Q: What surface does this antibody Fv cover on its target, a bacterial Ada metal-binding domain-containing protein?

Target: MSLLLLVGMLASSVALGSDYIGNSNSHKFHYASCRYVSRMSETHKIFFESRDEAIDAGYVPCKVCRP

Starting Fv: VH: QVQLVQSGAEVKKPGSSVKVSCKASGGGVIQGRLSWVRQAPGQGLEYLGYIYMLNGTTNYNEKFKGRVTITADKSTSTAYMELSSLRSEDTAVYYCARGGPGSPYSPTRFDVWGQGTMVTVSS VL: DVVMTQSPLSLPVTLGQPASISCRSSQSLVDSRGNNNLNWFQQRPGQSPRRLIYKASNRDSGVPDRFSGSGSGTDFTLKISRVEAEDVGVYYCMQSLKTLYTFGQGTKLEIK

A model of the two together, with the target as the first chain:
Amino acid sequence: MSLLLLVGMLASSVALGSDYIGNSNSHKFHYASCRYVSRMSETHKIFFESRDEAIDAGYVPCKVCRP
Amino acid sequence: QVQLVQSGAEVKKPGSSVKVSCKASGGGVIQGRLSWVRQAPGQGLEYLGYIYMLNGTTNYNEKFKGRVTITADKSTSTAYMELSSLRSEDTAVYYCARGGPGSPYSPTRFDVWGQGTMVTVSS
Amino acid sequence: DVVMTQSPLSLPVTLGQPASISCRSSQSLVDSRGNNNLNWFQQRPGQSPRRLIYKASNRDSGVPDRFSGSGSGTDFTLKISRVEAEDVGVYYCMQSLKTLYTFGQGTKLEIK
């Protein structure tokens, strides 16, 4: 019961600020929804507010989520 | 959880420079953009520019024509805004503002503001 | 430069009545993902600004539900369904589509 409620809340309540997430280790950036973001160390996350800012900082788009 | 604490008020003469500090505390390293915004007395908000503290990337509002410089010291979680060649119209409250560490449920853009630093430029 | 234009600039309101503030941008604020990059801030007297709304219609955490944002493209509206005394202050829209943000002129909300 409680686990199903958690899954339901996550699935229905995710109002993504679709920020761009840079990985300071790989120098790639992603949509926040990219599957690689959950695998990324929190200390490596840079929250870029725009695609242009990530590009200007020398980051390259992730080939999977193609931001 | 993250707080931004700014340096104290300044009184400056025209032609001089001012450097305002903004220290992040209570949350850890700033992972997003740190912005500087000013507000002249009785006037609206004006964007000066930003830094990404983690990689040093900056950008500045062209209106200030190279008079503004934004820097950071990651080891102290402190950003600085320096405005040179001060004029009386630079009299304003100067704010730093940022987004905190994001979550998939709550973007944190511009959700934390410093208390403001009054800079008065007068002869 | 993206120019943000607010109306009205002064908004006297009776306690308990609705208030509506308009913001217009000189160009569309829609990004390639379809998001409207328009934000609303409140500045109470003597305080730092506080974010109320992001991406045109999303209420920030802790913002009362009497505040709502709507609109798309170039035309946006902030509404307060029932104005309370604590709502006195200046309200700003801000575009965050371009990397250097710009604000509207502000709308001063006063209780009459």

A: Mainly a strand bearing I46, F47 and F48, the adjoining loop residue E49, and a helix carrying E53 and A57, so a hydrophobic patch lies beside an acidic one. H: and L: mark the antibody's heavy and light chains, target residues have no prefix, and numbering is sequential along each chain. All structures and outcomes are computed rather than measured, with each effect judged by comparing predicted interfaces.

Q: With the starting Fv as the baseline, what does H:Y52L + H:S103K + L:Y101W do?

A: It is predicted to be harmful. In the baseline, H:Y52 in CDR-H2 rests against I46, F48 and E53 and hydrogen bonds to E53 and the E49 backbone. L:Y101 also bonds to E49, while H:S103 only grazes F47. The mutant has no reliable pose, so the loss of either tyrosine hydroxyl is just a plausible cause.

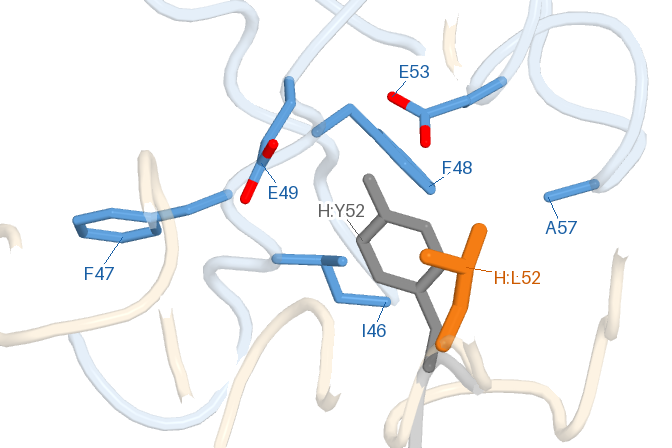
H:Y52L near I46, F48, E49 and E53, with the old side chain gray, the new one orange and target residues blue. In every panel, a dashed line is a polar contact in that particular model; the text goes by what most predictions agree on, which may be fewer bonds.

Q: What about H:Y52D alone?

A: Predicted affinity is lower, and the Fv cannot be placed with confidence. Aspartate probably fails to cover I46 and F48 as the ring does, and it brings negative charge toward E49 and E53.

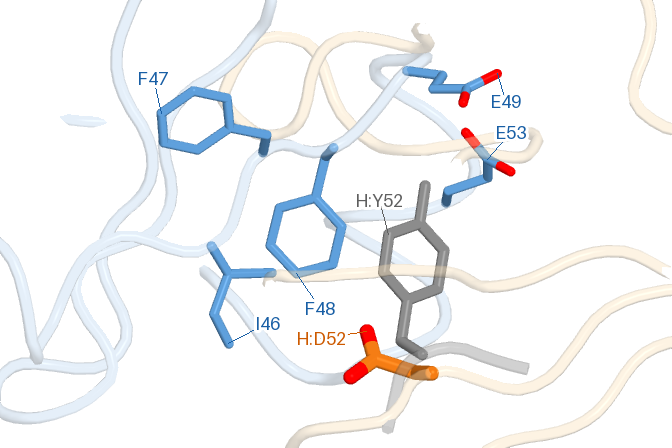
H:Y52D with target residues I46, F48, E49 and E53.

Q: How does H:Y50L + H:R109Y fare?

A: The calculation disfavors it. The swaps remove H:Y50's contact with E53 and the salt bridge from H:R109, in CDR-H3, to E49. No dependable pose emerges to show which change matters.

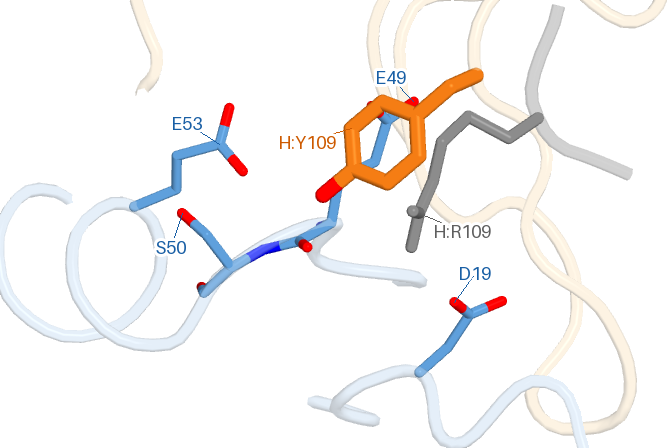
H:R109Y beside target D19, E49, S50 and E53.

Q: And a different ring, H:Y52H?

A: This swap is predicted to be harmful, and it leaves the binding mode uncertain. Histidine is shorter and more polar than tyrosine, so it may be unable to cover the hydrophobic patch while reaching E53.

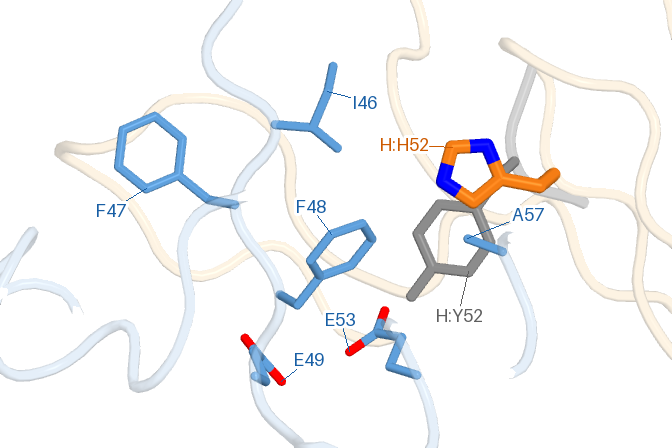
H:Y52H among target residues I46, F48, E49 and E53.

Q: What happens with H:G102S + H:P104S + H:R109G?

A: Predicted affinity is about the same, so the baseline stays. H:S102 brushes F47, H:S104 loses proline's faint touch on L16, and H:G109 gives up arginine's hold on E49. The pose shifts, costing H:Q31 its bond to the K45 backbone and H:Y52 its packing against E53. The H:R109 salt bridge appears dispensable, at least in this company.

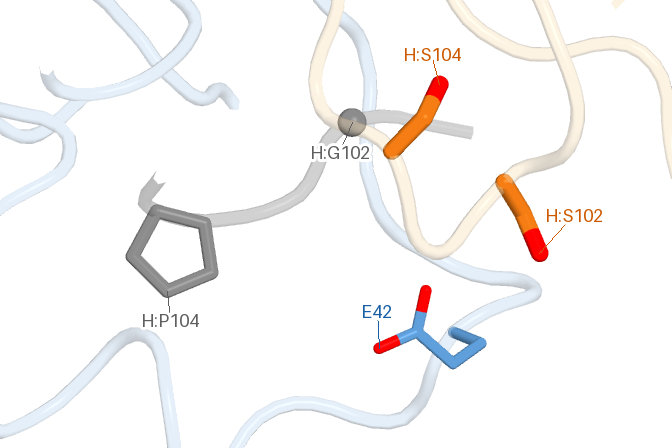
H:P104S and H:G102S, shown with target E42.

Q: What of H:R33S + L:N35M + L:K55A?

A: It is disfavored, with no trustworthy pose. H:R33 in CDR-H1 lies along E49 and forms a salt bridge with E53, whereas L:N35 has no stable contact and L:K55 only skims L16, G17 and D19. Losing the arginine is the likeliest cause, though it is not tested alone.

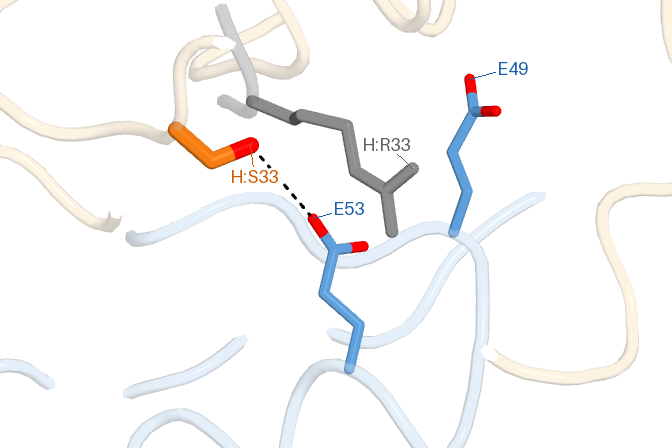
H:R33S next to target E49 and E53.

Q: How about H:N55I + H:R109G + L:R33E?

A: Predicted affinity is much higher, and this mutant becomes the baseline. Where H:N55 hardly reaches the hydrophobic patch, H:I55 nestles against I46, F48 and Y59. Position L:33 trades Y31 for S18, and H:Y105 gains contact with D19, while the contacts of H:R109 with E49 and H:L54 with I46 disappear. Burying a nonpolar side chain in place of an amide is an attractive explanation, but the three swaps share the credit.

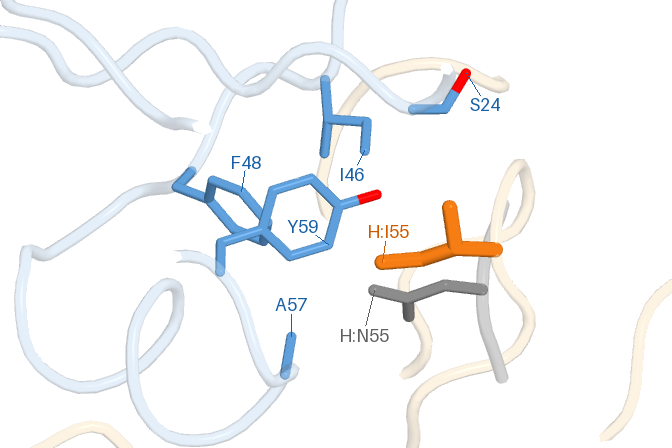
H:N55I with target I46, F48, A57 and Y59.

Q: What does H:G32R do on that baseline?

A: It is predicted to be helpful and is carried forward. Glycine scarcely meets F47, but arginine lays its long side chain against the ring. Elsewhere, H:L54 regains I46, the H:G100 backbone hydrogen bonds to E49, and H:P101 settles against E49, suggesting a closer fit beyond CDR-H1.

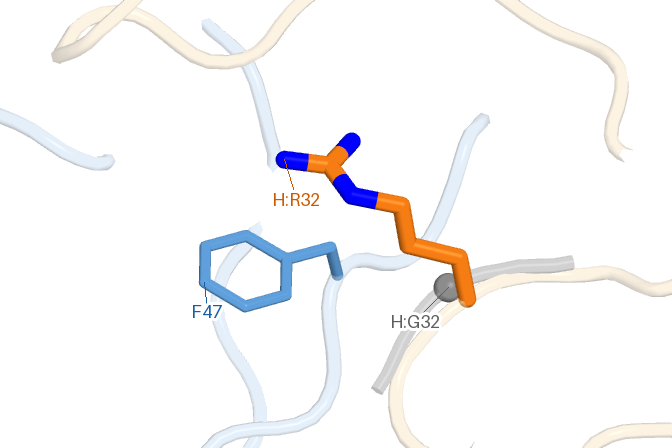
H:G32R beside target F47.

Q: And H:Y52W + H:I55Y + H:P104M?

A: The calculation strongly disfavors it and finds no convincing pose. H:Y52 and H:I55 both sit against I46 and F48, so enlarging them together may overcrowd that patch. H:P104, only lightly touching D19, seems less likely to matter.

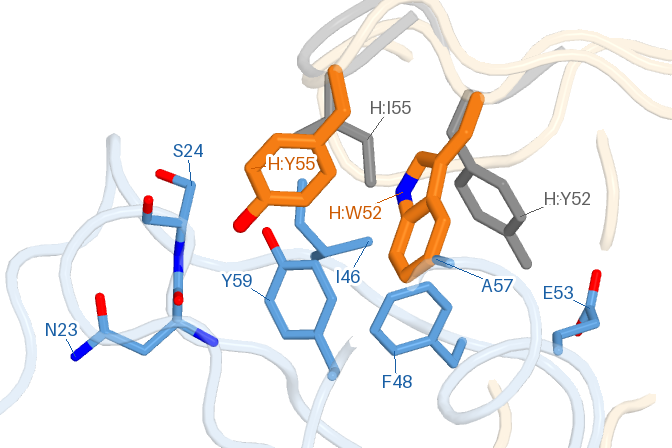
H:Y52W and H:I55Y with target I46, F48, E53 and Y59.

Q: What is the effect of L:E33N?

A: It is predicted to be harmless, but offers no gain and is not kept. In the current baseline, L:E33 in CDR-L1 leans on Y31 and hydrogen bonds to it. Asparagine merely grazes Y20, and H:P101 leaves E49, so neither lost contact looks essential.

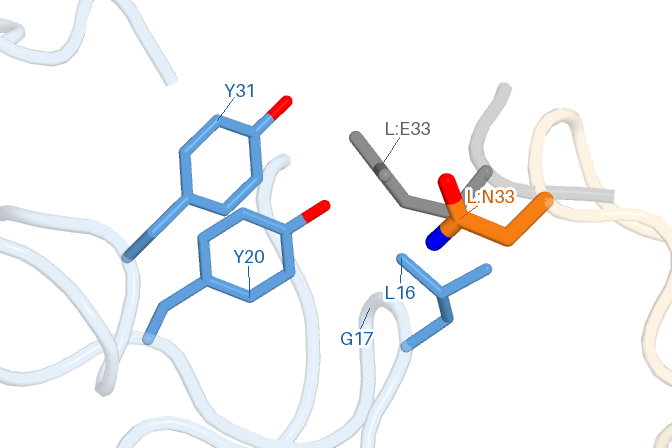
L:E33N near target L16, G17, Y20 and Y31.

Q: How does H:P104M + L:S32L compare?

A: Predicted affinity hardly moves, and the baseline stands. Proline's slight touch on D19 goes, as does H:P101's contact with E49. Neither new side chain engages the target steadily, nor does L:S32, so the added hydrophobic surface probably has nothing to cover.

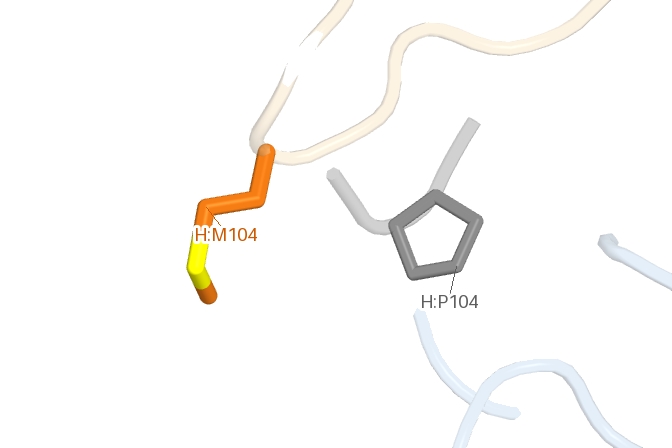
A close-up of H:P104M.

Q: What about H:R32Y + H:T57L + H:G102T?

A: The calculation is indifferent, so none is kept. Tyrosine covers F47 as arginine does, H:L57 meets A57 more loosely than threonine, and position H:102 still just skims D19. Contacts of H:I55 with Y59, H:P101 with E49 and L:T99 with D52 vanish, and it is unclear why these losses cost so little.

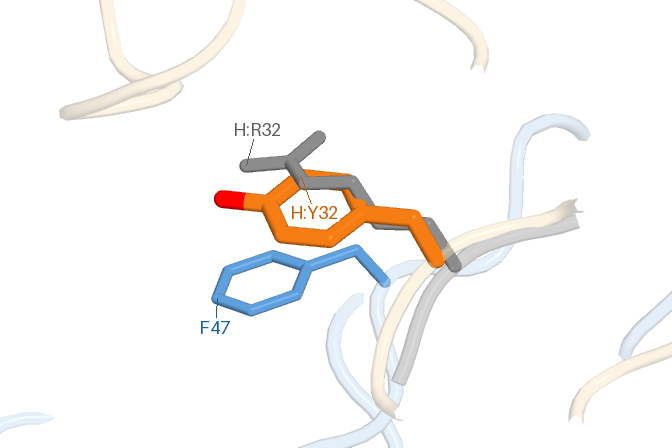
H:R32Y alongside target F47.

Q: And H:Y50H + L:G34R?

A: This pair is predicted to be harmful. Histidine gains a hydrogen bond to E53, which H:Y50 only brushes in this baseline, and position L:34 stays out of steady contact. However, H:Q31 loses its bond to the K45 backbone, H:I55 leaves Y59 and H:T57 leaves A57. The new bond may come at the price of a poorer overall fit.

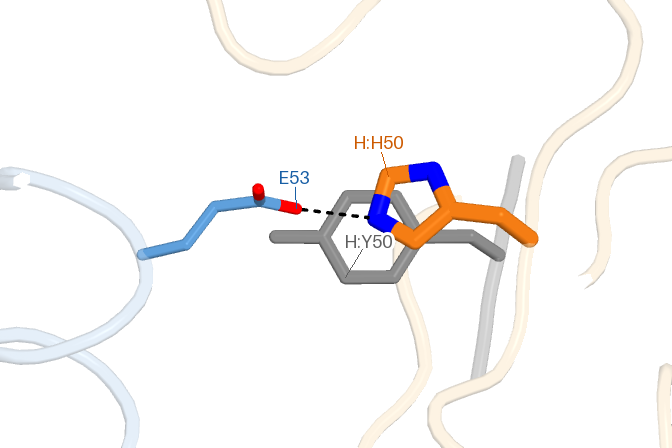
H:Y50H with target E53.

Q: What comes of H:G100R + L:E33V?

A: Predicted affinity is essentially unchanged, as is the baseline. The H:G100 backbone bond to E49 goes, and arginine finds no lasting partner. Valine at L:33 rests against G17 instead of Y31. Simply adding positive charge near an acidic surface does not seem to be enough.

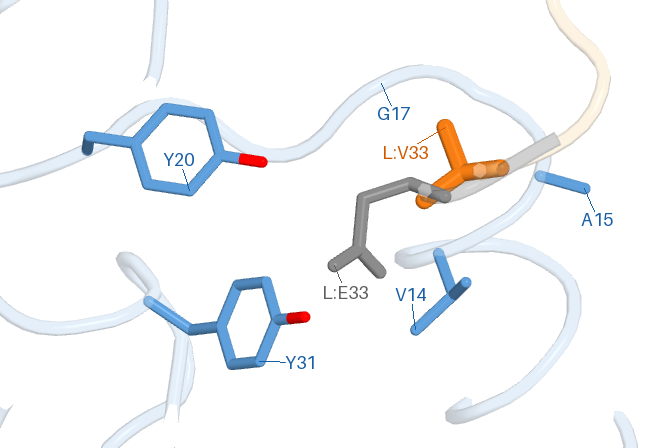
L:E33V amid target A15, G17, Y20 and Y31.

Q: How does H:I55K + H:P104S do?

A: Predicted affinity is far lower, and no pose is reliable. Lysine would put a charge where isoleucine contacts I46, F48 and Y59, and burying an unpaired charge is costly. H:P104S is tolerated in an earlier combination, so H:I55K is the probable cause.

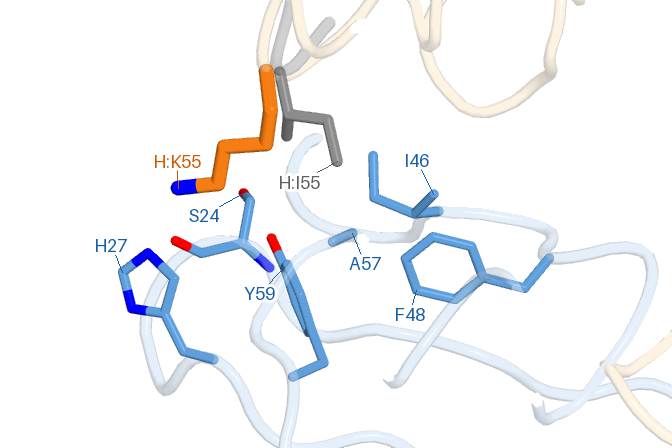
H:I55K with target I46, F48, A57 and Y59.

Q: What about L:E33N + L:N37R?

A: The calculation favors it, making it the new baseline. L:N37 has no stable contact, but the longer arginine reaches the E49 backbone and hydrogen bonds to it. L:N33 bonds to Y20 in place of glutamate's bond to Y31, the pose shifts, and H:P101 parts from E49. Since L:E33N alone is neutral, the gain probably comes from L:N37R, by itself or through the pairing.

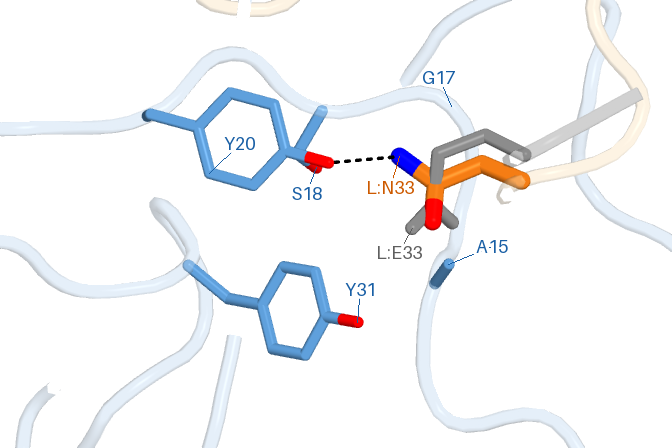
L:E33N with target G17, S18, Y20 and Y31.

Q: And H:R32Y + H:L54I?

A: It is predicted to be harmful and is set aside. Position H:32 still covers F47 and H:54 still meets I46, so the contacts do not explain the drop. H:R32Y is tolerated in another combination, which hints at isoleucine's different branching, but neither swap is isolated.

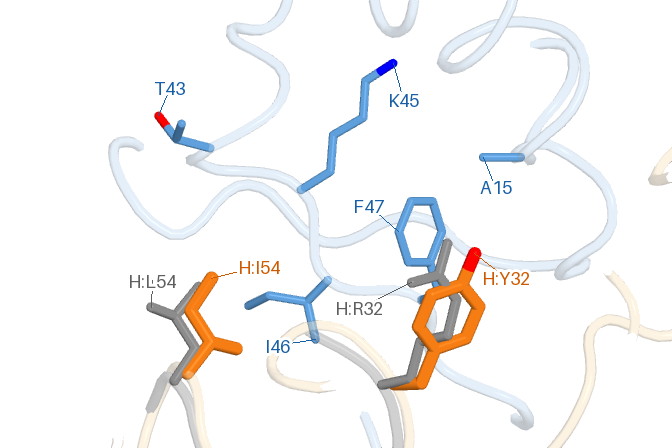
H:L54I and H:R32Y near target K45, I46 and F47.

Q: Which design ranks highest overall?

A: The one carrying H:G32R + H:N55I + H:R109G + L:R33N + L:N37R relative to the start. Its predicted affinity is much higher, and its interface is modelled with confidence.

Its sequence: VH: QVQLVQSGAEVKKPGSSVKVSCKASGGGVIQRRLSWVRQAPGQGLEYLGYIYMLIGTTNYNEKFKGRVTITADKSTSTAYMELSSLRSEDTAVYYCARGGPGSPYSPTGFDVWGQGTMVTVSS VL: DVVMTQSPLSLPVTLGQPASISCRSSQSLVDSNGNNRLNWFQQRPGQSPRRLIYKASNRDSGVPDRFSGSGSGTDFTLKISRVEAEDVGVYYCMQSLKTLYTFGQGTKLEIK

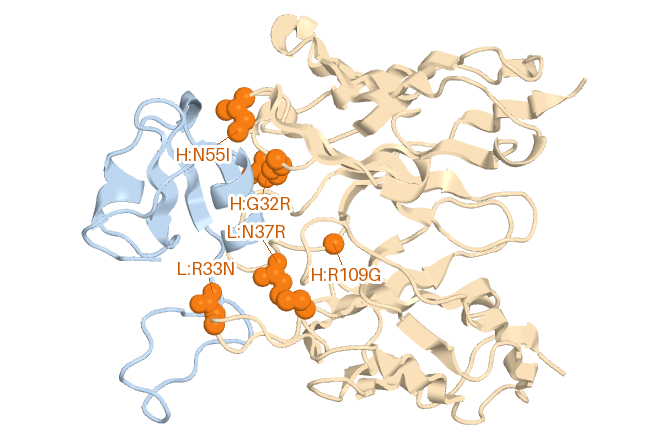
The whole final complex, with the target pale blue, the binder pale orange and side chains that differ from the start as orange spheres.

Q: So what does this target want from a binder?

A: The predictions favor close, nonpolar cover of I46, F48 and Y59 by CDR-H2. That means isoleucine at H:55, leucine at H:54, and tyrosine at H:52, whose ring covers the patch while it hydrogen bonds to E53. In CDR-H1, H:Q31 bonds to the target backbone, and arginine is preferred to glycine at H:32, against F47.

On the acidic side, they favor well-placed hydrogen bond donors and positive charges: H:R33 forming salt bridges with E49 and E53, L:Y101 bonding to E49, and L:R37 reaching its backbone. Positions H:100, H:102, H:104 and L:33 appear more forgiving, and H:109 can be glycine.

They disfavor aspartate or histidine at H:52, as well as combinations that otherwise replace that tyrosine, put a charge or a large ring at H:55, remove H:R33, or replace H:Y50.